# Mutating a minibinder against an HMA2 domain-containing protein

The starting design was a helical minibinder of 93 residues, and modelling could not place it reliably on its target, an HMA2 domain-containing protein from Anaerobiospirillum. The target sequence may represent just one domain of that protein.

Target sequence: MSLLKSLIPAKTKANYIVSQVEVASLIPGRLRVICKALKTDADLRRQVEEQLQSVGAISSYKINDITGSVLIHYETEKVSKDKFLTELLLLAHEKLHKARA

Starting design: QSIKKEIKELKKILKALKKLLKLIEQGKYEKAKSYAKSLFALFNSDEYKSFFSFIKILISTAYHKGDFSGLKKFIREIIAEVKKKIKKLKKQQ

In silico complex, binder last:
């Protein structure tokens, strides 16, 4: 077991990530977020793509560099087996719901 | 033996995080990103490389938002957890 996994709770990491984006939509298997920095920062786009590619539960993604939108398709079964991804989607859902309240 | 090696690794992480936080506090954002990248050679674990790559992303997003308060808080929380883990391991020696 990696020392780093034991030091950084999945919820803490997920909370920070969700705080950095606007959640535009979420349905089972499909998440859309907005990160305006992606419109102007090509190095950031490349780094985000590398991170998304490392996530086995993600089946596809598309970054729109005009709007800063990231559309993510994911396998719900694989996400349910990953504590970090589960926390991330729960927080994204809460953020989307709160914005509509 | 294993505990001693684990403590040594945690101390390296702690030192790296403290330097990273200091650079961010000083507004040296490009140096902070460069330092995070240089840590790849220091650690042989893909998890640590992924973590510091993630930190580089967070520096870039905070820079574009013009607000580093969340990033500094996140790093401080990790520093506290690393210190707590080191203290716990020393009690087991």
């Amino acid at each position: 077991m990696s020392l780093l996994k034991s030091l950084i709770p999945a919820k803490t990491k997920a909370n920070y990530i969700v705080s950095q984006v606007e959640v535009a939509s979420l349905i089972p298997g499909r998440l859309r977020v907005i990160c305006k920095a992606l419109k102007t920062d090509a190095d950031l786009r490349r780094q985000v793509e590398e991170q998304l590619q490392s996530v086995g539960a993600i089946s596809s993604y598309k970054i729109n560099d005009i709007t800063g939108s990231v559309l993510i398709h994911y396998e719900t079964e694989k996400v349910s087996k990953d504590k970090f991804l589960t926390e991330l989607l729960l927080l994204a859902h809460e953020k989307l719901h709160k914005a509509r309240a | 033996q294993s505990i001693k090696k684990e403590i040594k690794e945690l101390k390296k992480i702690l030192k790296a995080l403290k330097k990273l936080l200091k650079l961010i506090e000083q507004g040296k954002y490009e140096k902070a990103k460069s330092y995070a990248k240089s840590l790849f050679a220091l650690f042989n674990s893909d998890e640590y490389k992924s973590f510091f790559s993630f930190i580089k992303i967070l520096i870039s997003t905070a820079y574009h938002k013009g607000d580093f308060s969340g990033l500094k808080k996140f790093i401080r929380e990790i520093i506290a957890e690393v210190k707590k883990k080191i203290k716990k391991l020393k009690k087991q020696q």

All structures and binding effects described here were predicted by computation, and none was measured. A script chose the mutations, making each mutant from the baseline, meaning the best design up to that point. Mutations always refer to the binder.

## F74L

F74L likely left complex formation unaffected. In the mutant's model, Leu74 on binder helix 4 lay against target Tyr16. The starting design offered no dependable contacts for comparison, and it remained the baseline.

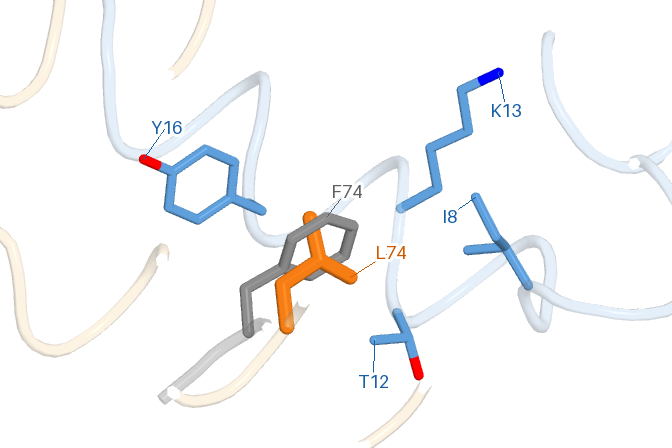
F74L with target Ile8, Thr12, Lys13 and Tyr16, showing the old side chain in gray, the new one in orange and target residues in blue. Dashes in these pictures mark polar contacts in a single prediction; some don't hold up in repeat predictions, and the text doesn't count them.

## E6A

E6A was flagged as probably indistinguishable from the baseline. It removed a negative charge from binder helix 1 and left an alanine that only grazed target Leu3. The mutation was not kept.

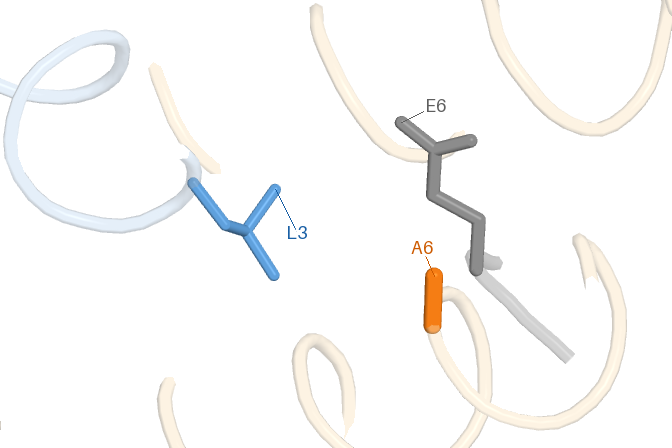
E6A beside target Leu3.

## S60W

Against the baseline, S60W was predicted to make a poorer binder. A small hydroxyl-bearing side chain on binder helix 3 became a bulky indole. The site may have lacked room for it, but neither design was placed well enough to show this.

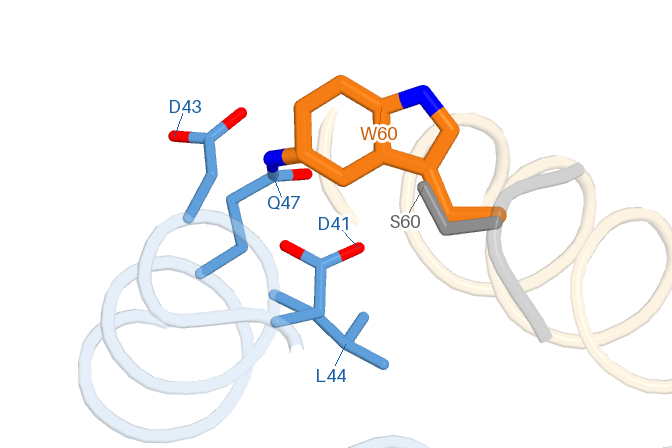
S60W with target Asp41, Asp43, Leu44 and Gln47.

## F54V

F54V in the binder was likely on par with the baseline. Exchanging an aromatic ring on helix 3 for a short, branched side chain left the binding mode unresolved, so the tie said little about the position.

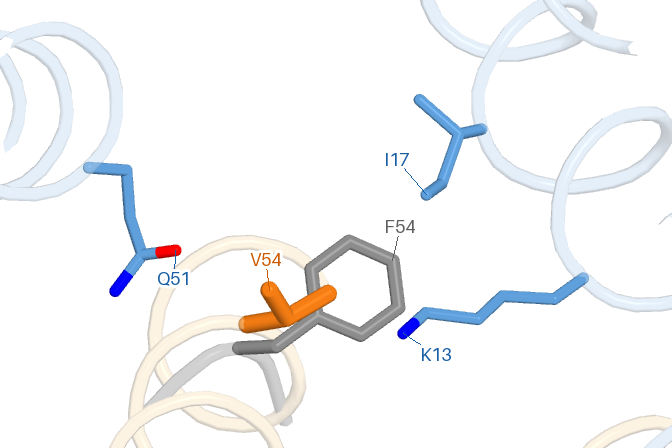
F54V with target Lys13, Ile17 and Gln51.

## K85M

K85M kept this binder's predicted affinity about the same. Methionine preserved a long, flexible side chain on helix 4 while removing its positive charge. The binder still had no well-defined position on the target.

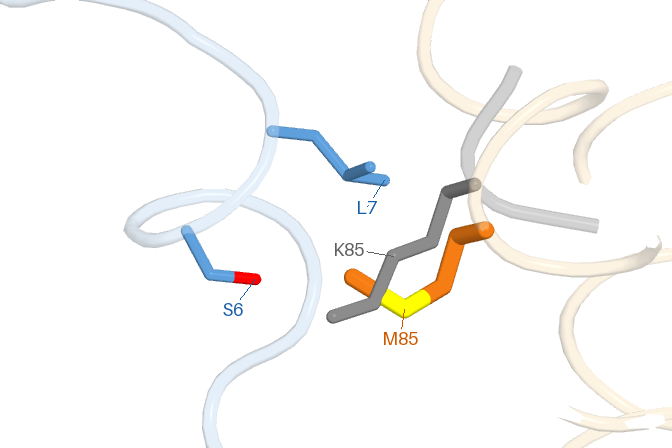
K85M near target Ser6 and Leu7.

## S53M

The computed outcome of S53M was a less stable complex. A small polar residue on binder helix 3 became longer and hydrophobic, with no trustworthy contacts before or after to explain the loss. The starting design remained the baseline.

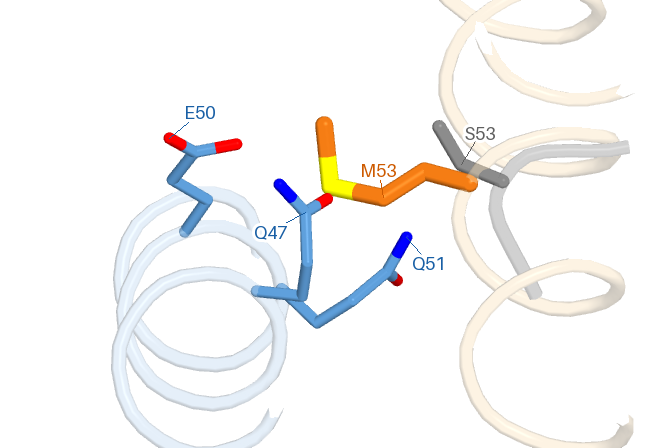
S53M with target Gln47, Glu50 and Gln51.

## E9D/K56L/E81S

E9D/K56L/E81S likely favored complex formation, and the binder now took up a defined position. Its Ser81, on helix 4, rested against target Leu7 and hydrogen-bonded to that residue's backbone. Leu56 on binder helix 3 brushed target Gln47, while Asp9 on helix 1 made no consistent contact.

Replacing two long, charged side chains may have let the surfaces approach more closely, but no single mutation could be credited. All three were carried forward.

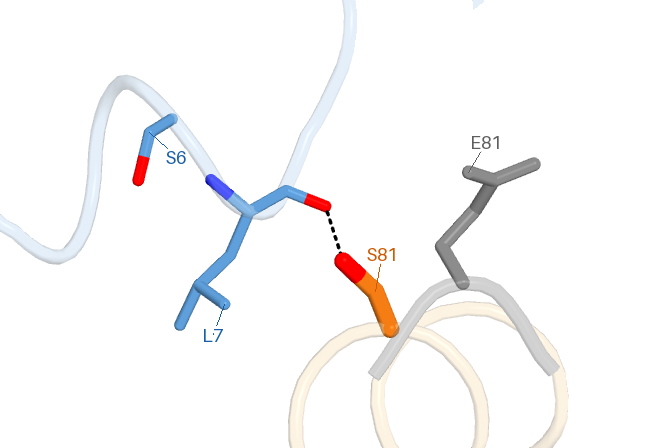
E81S beside target Ser6 and Leu7.

## L71A

L71A was flagged as probably tighter than the baseline in the prediction. On binder helix 4, both leucine and alanine only skimmed target Tyr16. The gains came on helix 3, where the backbone of binder Leu58 hydrogen-bonded to target Tyr16, and binder Thr61 bonded to the same tyrosine and met target Gln20.

The smaller side chain plausibly gave the binder room to settle around the tyrosine. This mutant became the baseline.

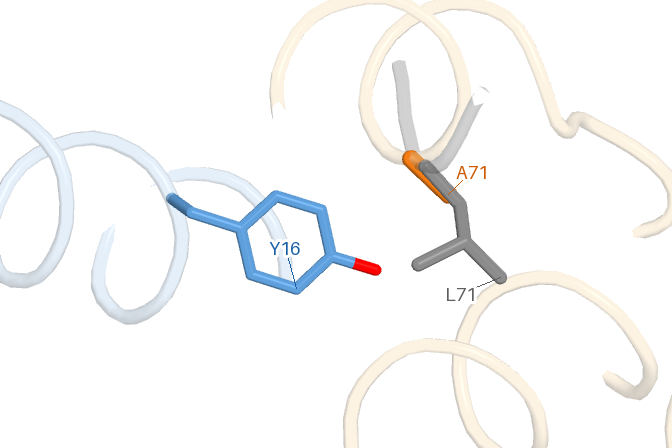
L71A beside target Tyr16.

## F40N/S53Y/F54Y

Against the baseline, F40N/S53Y/F54Y was predicted to make a far poorer binder. Beforehand, Phe40 on binder helix 2 had lain against target Gln47. On helix 3, Ser53 had hydrogen-bonded to target Gln47 and Gln51, and binder Phe54 had contacted target Lys13 and Ile17.

The mutant could no longer be placed with confidence. Crowding at position 53, a buried hydroxyl at 54 or the lost ring at 40 could each have contributed. All three mutations were dropped.

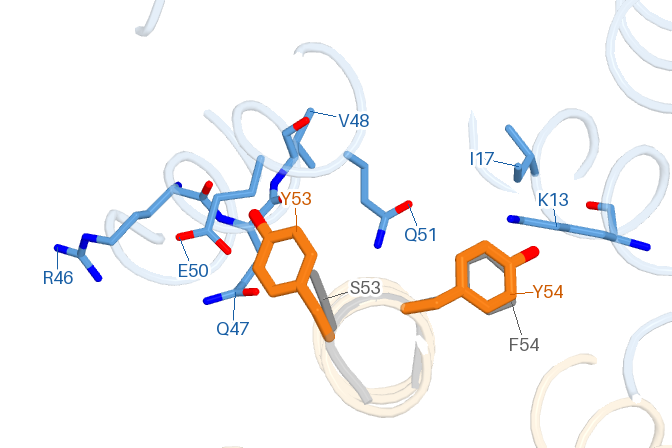
F54Y and S53Y laid onto the earlier design's pose, with target residues including Lys13, Ile17, Gln47 and Gln51.

## F40I

F40I in the binder was likely on par with the baseline. Isoleucine hardly reached target Gln47, where the ring had rested, and binder Thr61 lost its hydrogen bond to target Tyr16 and its contact with target Gln20. Apparently none of these was essential in this background. The baseline retained Phe40.

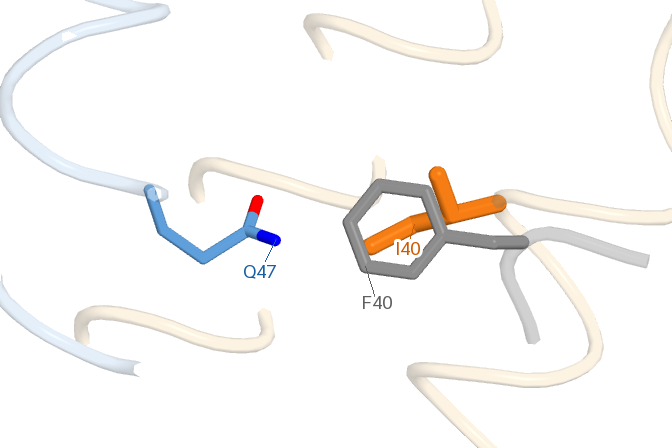
F40I beside target Gln47.

## K33Q

K33Q left this binder's expected affinity essentially unchanged. Lys33 on binder helix 2 had formed a salt bridge with target Asp41, which glutamine only grazed, and binder Ser60 lost its packing with target Leu44. Salt bridges often add little when water competes for both charges, which may have applied here. The lysine stayed.

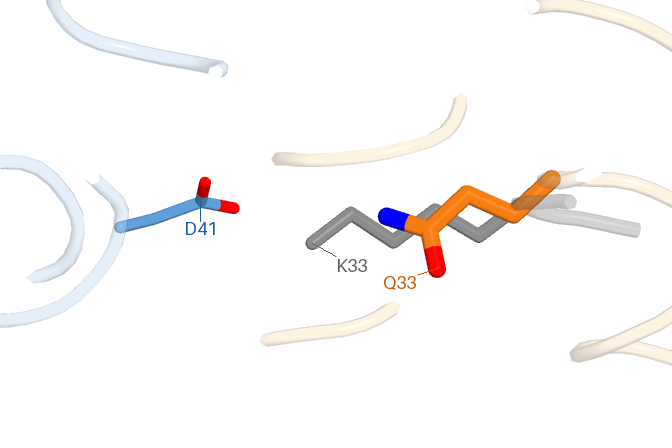
K33Q beside target Asp41.

## E6Y

The modelled outcome of E6Y was a complex of about the same stability. Glutamate and tyrosine on binder helix 1 both leaned against target Leu3. Together with the earlier alanine result, this suggested a position tolerant of changes in size and charge. The baseline stood.

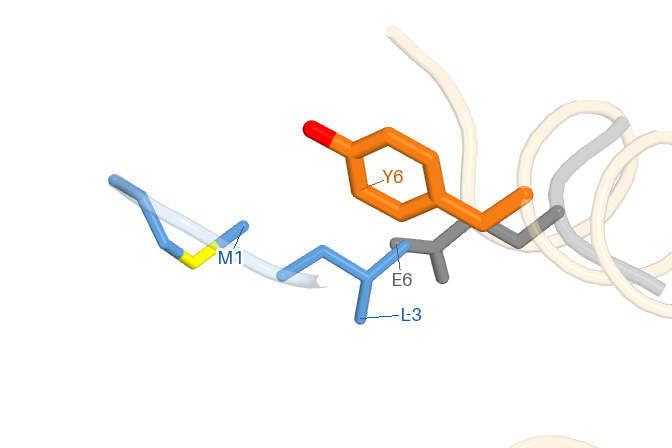
E6Y with target Met1 and Leu3.

## H64M

H64M likely disfavored complex formation. His64 on binder helix 3 had contacted target Ala37 and Asp41, with a hydrogen bond to the aspartate. Methionine kept only the alanine contact. A flexible thioether cannot donate a hydrogen bond as imidazole can, and it seemed less suited to this partly polar patch. Histidine was retained.

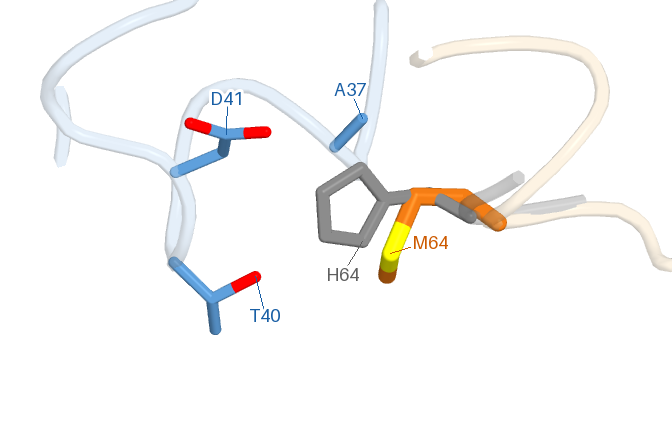
H64M with target Ala37, Thr40 and Asp41.

## F51A

F51A was flagged as probably looser than the baseline in the model. Phe51 on binder helix 3 had covered target Leu4 and Ile8, whereas alanine scarcely reached either. The likely cost was reduced burial of two hydrophobic side chains that a large ring could span. The mutation was discarded.

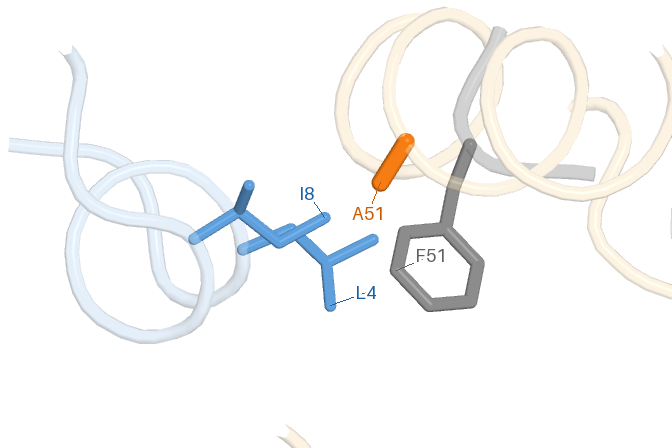
F51A with target Leu4 and Ile8.

## L10T/A71G/F74W

Against the baseline, L10T/A71G/F74W was predicted to make a poorer binder. On helix 1, threonine kept only a trace of the leucine's contact with target Leu3. On helix 4, glycine lost the alanine's light touch on target Tyr16. Binder Trp74 still met target Thr12 and Tyr16, but gave up target Ile8 and Lys13 for Asn15. Binder Ser81 also ceased to rest against target Leu7.

Thinner hydrophobic coverage and glycine's tendency to loosen helices were both plausible causes, which this mutant could not separate. It was not carried forward.

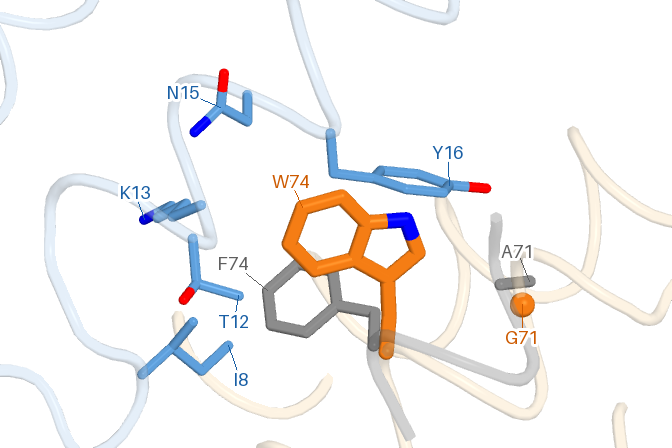
F74W and A71G with target Ile8, Thr12, Lys13, Asn15 and Tyr16.

## I57F

I57F gave what was predicted to be a far better binder than the baseline. Ile57 on binder helix 3 had contacted target Leu44, Gln47, Val48 and Gln51. Phenylalanine kept Leu44 and exchanged the others for target Tyr16, Ile17 and Gln20. Its broad ring thus bridged two target helices, probably filling the largely hydrophobic space between them more completely.

Elsewhere, binder Lys37 came against target Asp43, and binder Glu47 hydrogen-bonded to the backbone of target Leu3. Binder Ser50 now bonded to target Gln51 through its side chain instead of its backbone. The improvement came despite the loss of the hydrogen bonds from binder Leu58 and Thr61 to target Tyr16. This mutant became the baseline.

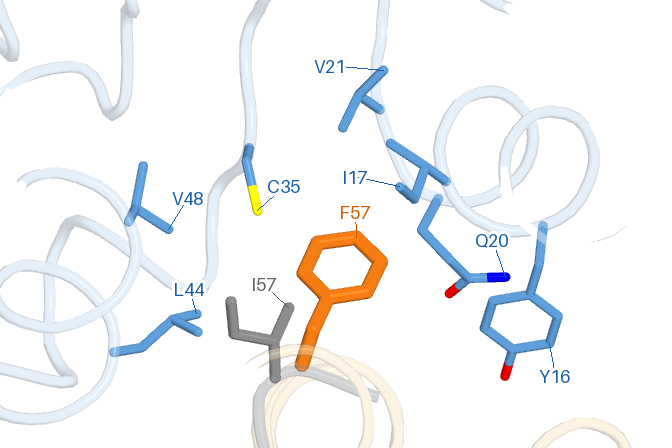
I57F with target Tyr16, Ile17, Gln20, Val21, Cys35, Leu44 and Val48.

## T61L

T61L sharply lowered this binder's predicted affinity. Both side chains, on helix 3, lay against target Gln20, but other contacts shifted. Binder Ser53 gained a hydrogen bond to target Glu50, while binder Phe57 met target Val48 and bonded through its own backbone to target Gln47. Binder Lys37, Phe40 and Ser50 lost interactions with target Asp43, Gln47 and Gln51, respectively.

The larger, nonpolar leucine may have pushed the helix into a less favorable seat. Threonine was kept.

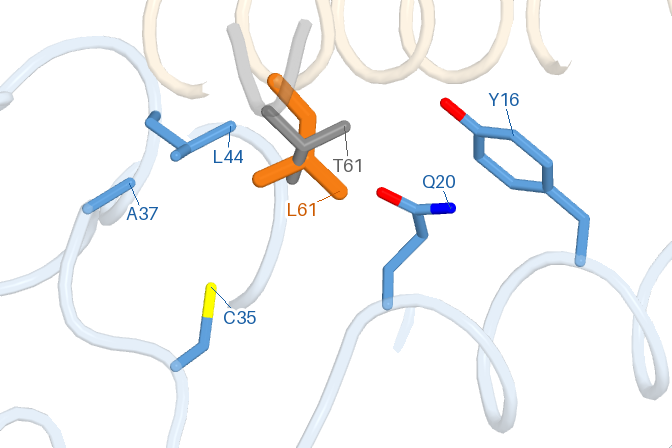
T61L with target Tyr16, Gln20, Cys35, Ala37 and Leu44.

## F40R/H64K/K65N

The computed outcome of F40R/H64K/K65N was a much less stable complex. Arg40 on binder helix 2 preserved the contact with target Gln47 and added a salt bridge to target Glu50. On helix 3, Lys64 kept the histidine's contact with target Ala37 but lost target Lys36, while binder Asn65 maintained the hydrogen bond to target Gln20. Binder Ser81 lost its bond to the backbone of target Leu7.

Losing the histidine may have mattered, as H64M suggested, but these contacts did not clearly explain so large a drop. The baseline was unchanged.

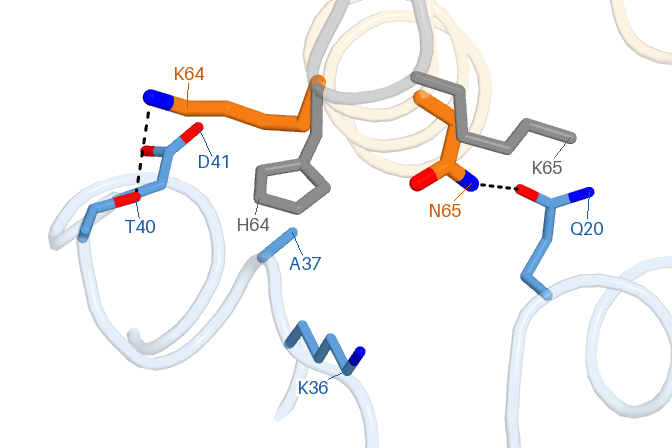
H64K and K65N with target Gln20, Lys36, Ala37, Thr40 and Asp41.

## A71L

A71L likely disfavored complex formation by a wide margin. In the baseline, the backbone of Ala71 on binder helix 4 hydrogen-bonded to target Tyr16, whereas the restored leucine had no lasting target contact. Binder Phe54 and Phe57 both lost their packing against that tyrosine, as did binder Lys37 against target Asp43. New hydrogen bonds from binder Thr61 to target Gln20 and from binder Lys65 to the backbone of target Ser19 did not compensate.

Alanine had now outperformed leucine in two backgrounds, supporting the idea that bulk here kept the binder from closing around the tyrosine. It stayed.

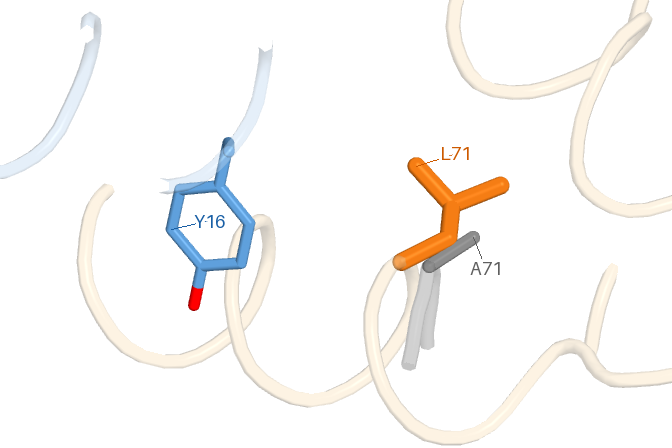
A71L beside target Tyr16.

## E9D/K56L/I57F/L71A/E81S

The best design overall carried E9D/K56L/I57F/L71A/E81S. It was predicted to bind far better than the starting design, with a confidently modelled interface.

Final design: QSIKKEIKDLKKILKALKKLLKLIEQGKYEKAKSYAKSLFALFNSDEYKSFFSFILFLISTAYHKGDFSGAKKFIREIIASVKKKIKKLKKQQ

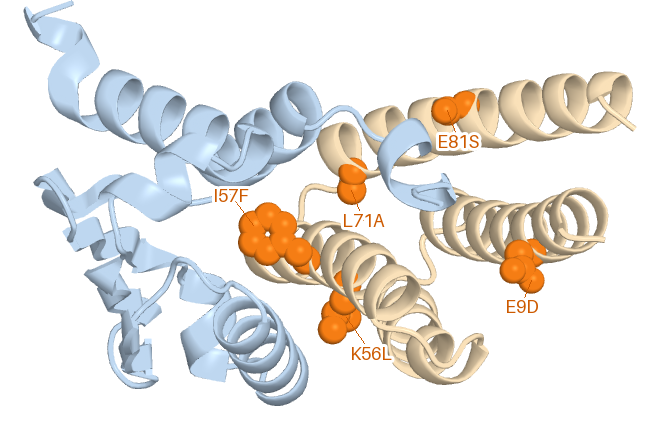
The whole final complex, with the target in pale blue, the binder in pale orange and the side chains that differ from the start as orange spheres.

## What this target wants from a binder

The predictions favored an aromatic face on binder helix 3. Phe57 spanned target Tyr16, Ile17, Gln20 and Leu44, and binder Phe51 covered target Leu4 and Ile8, with single mutations supporting both choices. Binder Phe54 and Phe74 also met target Ile8 and Tyr16. Their importance was less certain, since smaller replacements tied in the starting background and the losses came only in combinations.

Beside these rings, the models preferred compact side chains: alanine at binder position 71, next to target Tyr16, and threonine at 61, against target Gln20. They also favored histidine at 64, by target Lys36 and Ala37, and serines at 53 and 60, which hydrogen-bonded to target Gln47 and Asp41, respectively. Binder Leu56 and Ser81 joined the interface, although their benefit was seen only together and alongside Asp9. Binder positions 6, 33 and 40 tolerated the single mutations tried.

The predictions argued against leucine at binder positions 61 and 71, large side chains at 53 and 60, trimming the ring at 51, and replacing the histidine at 64. Several of the poorest mutants gained hydrogen bonds or a salt bridge, so new polar contacts seemed a weaker guide than a close hydrophobic fit with room left for the target's Tyr16.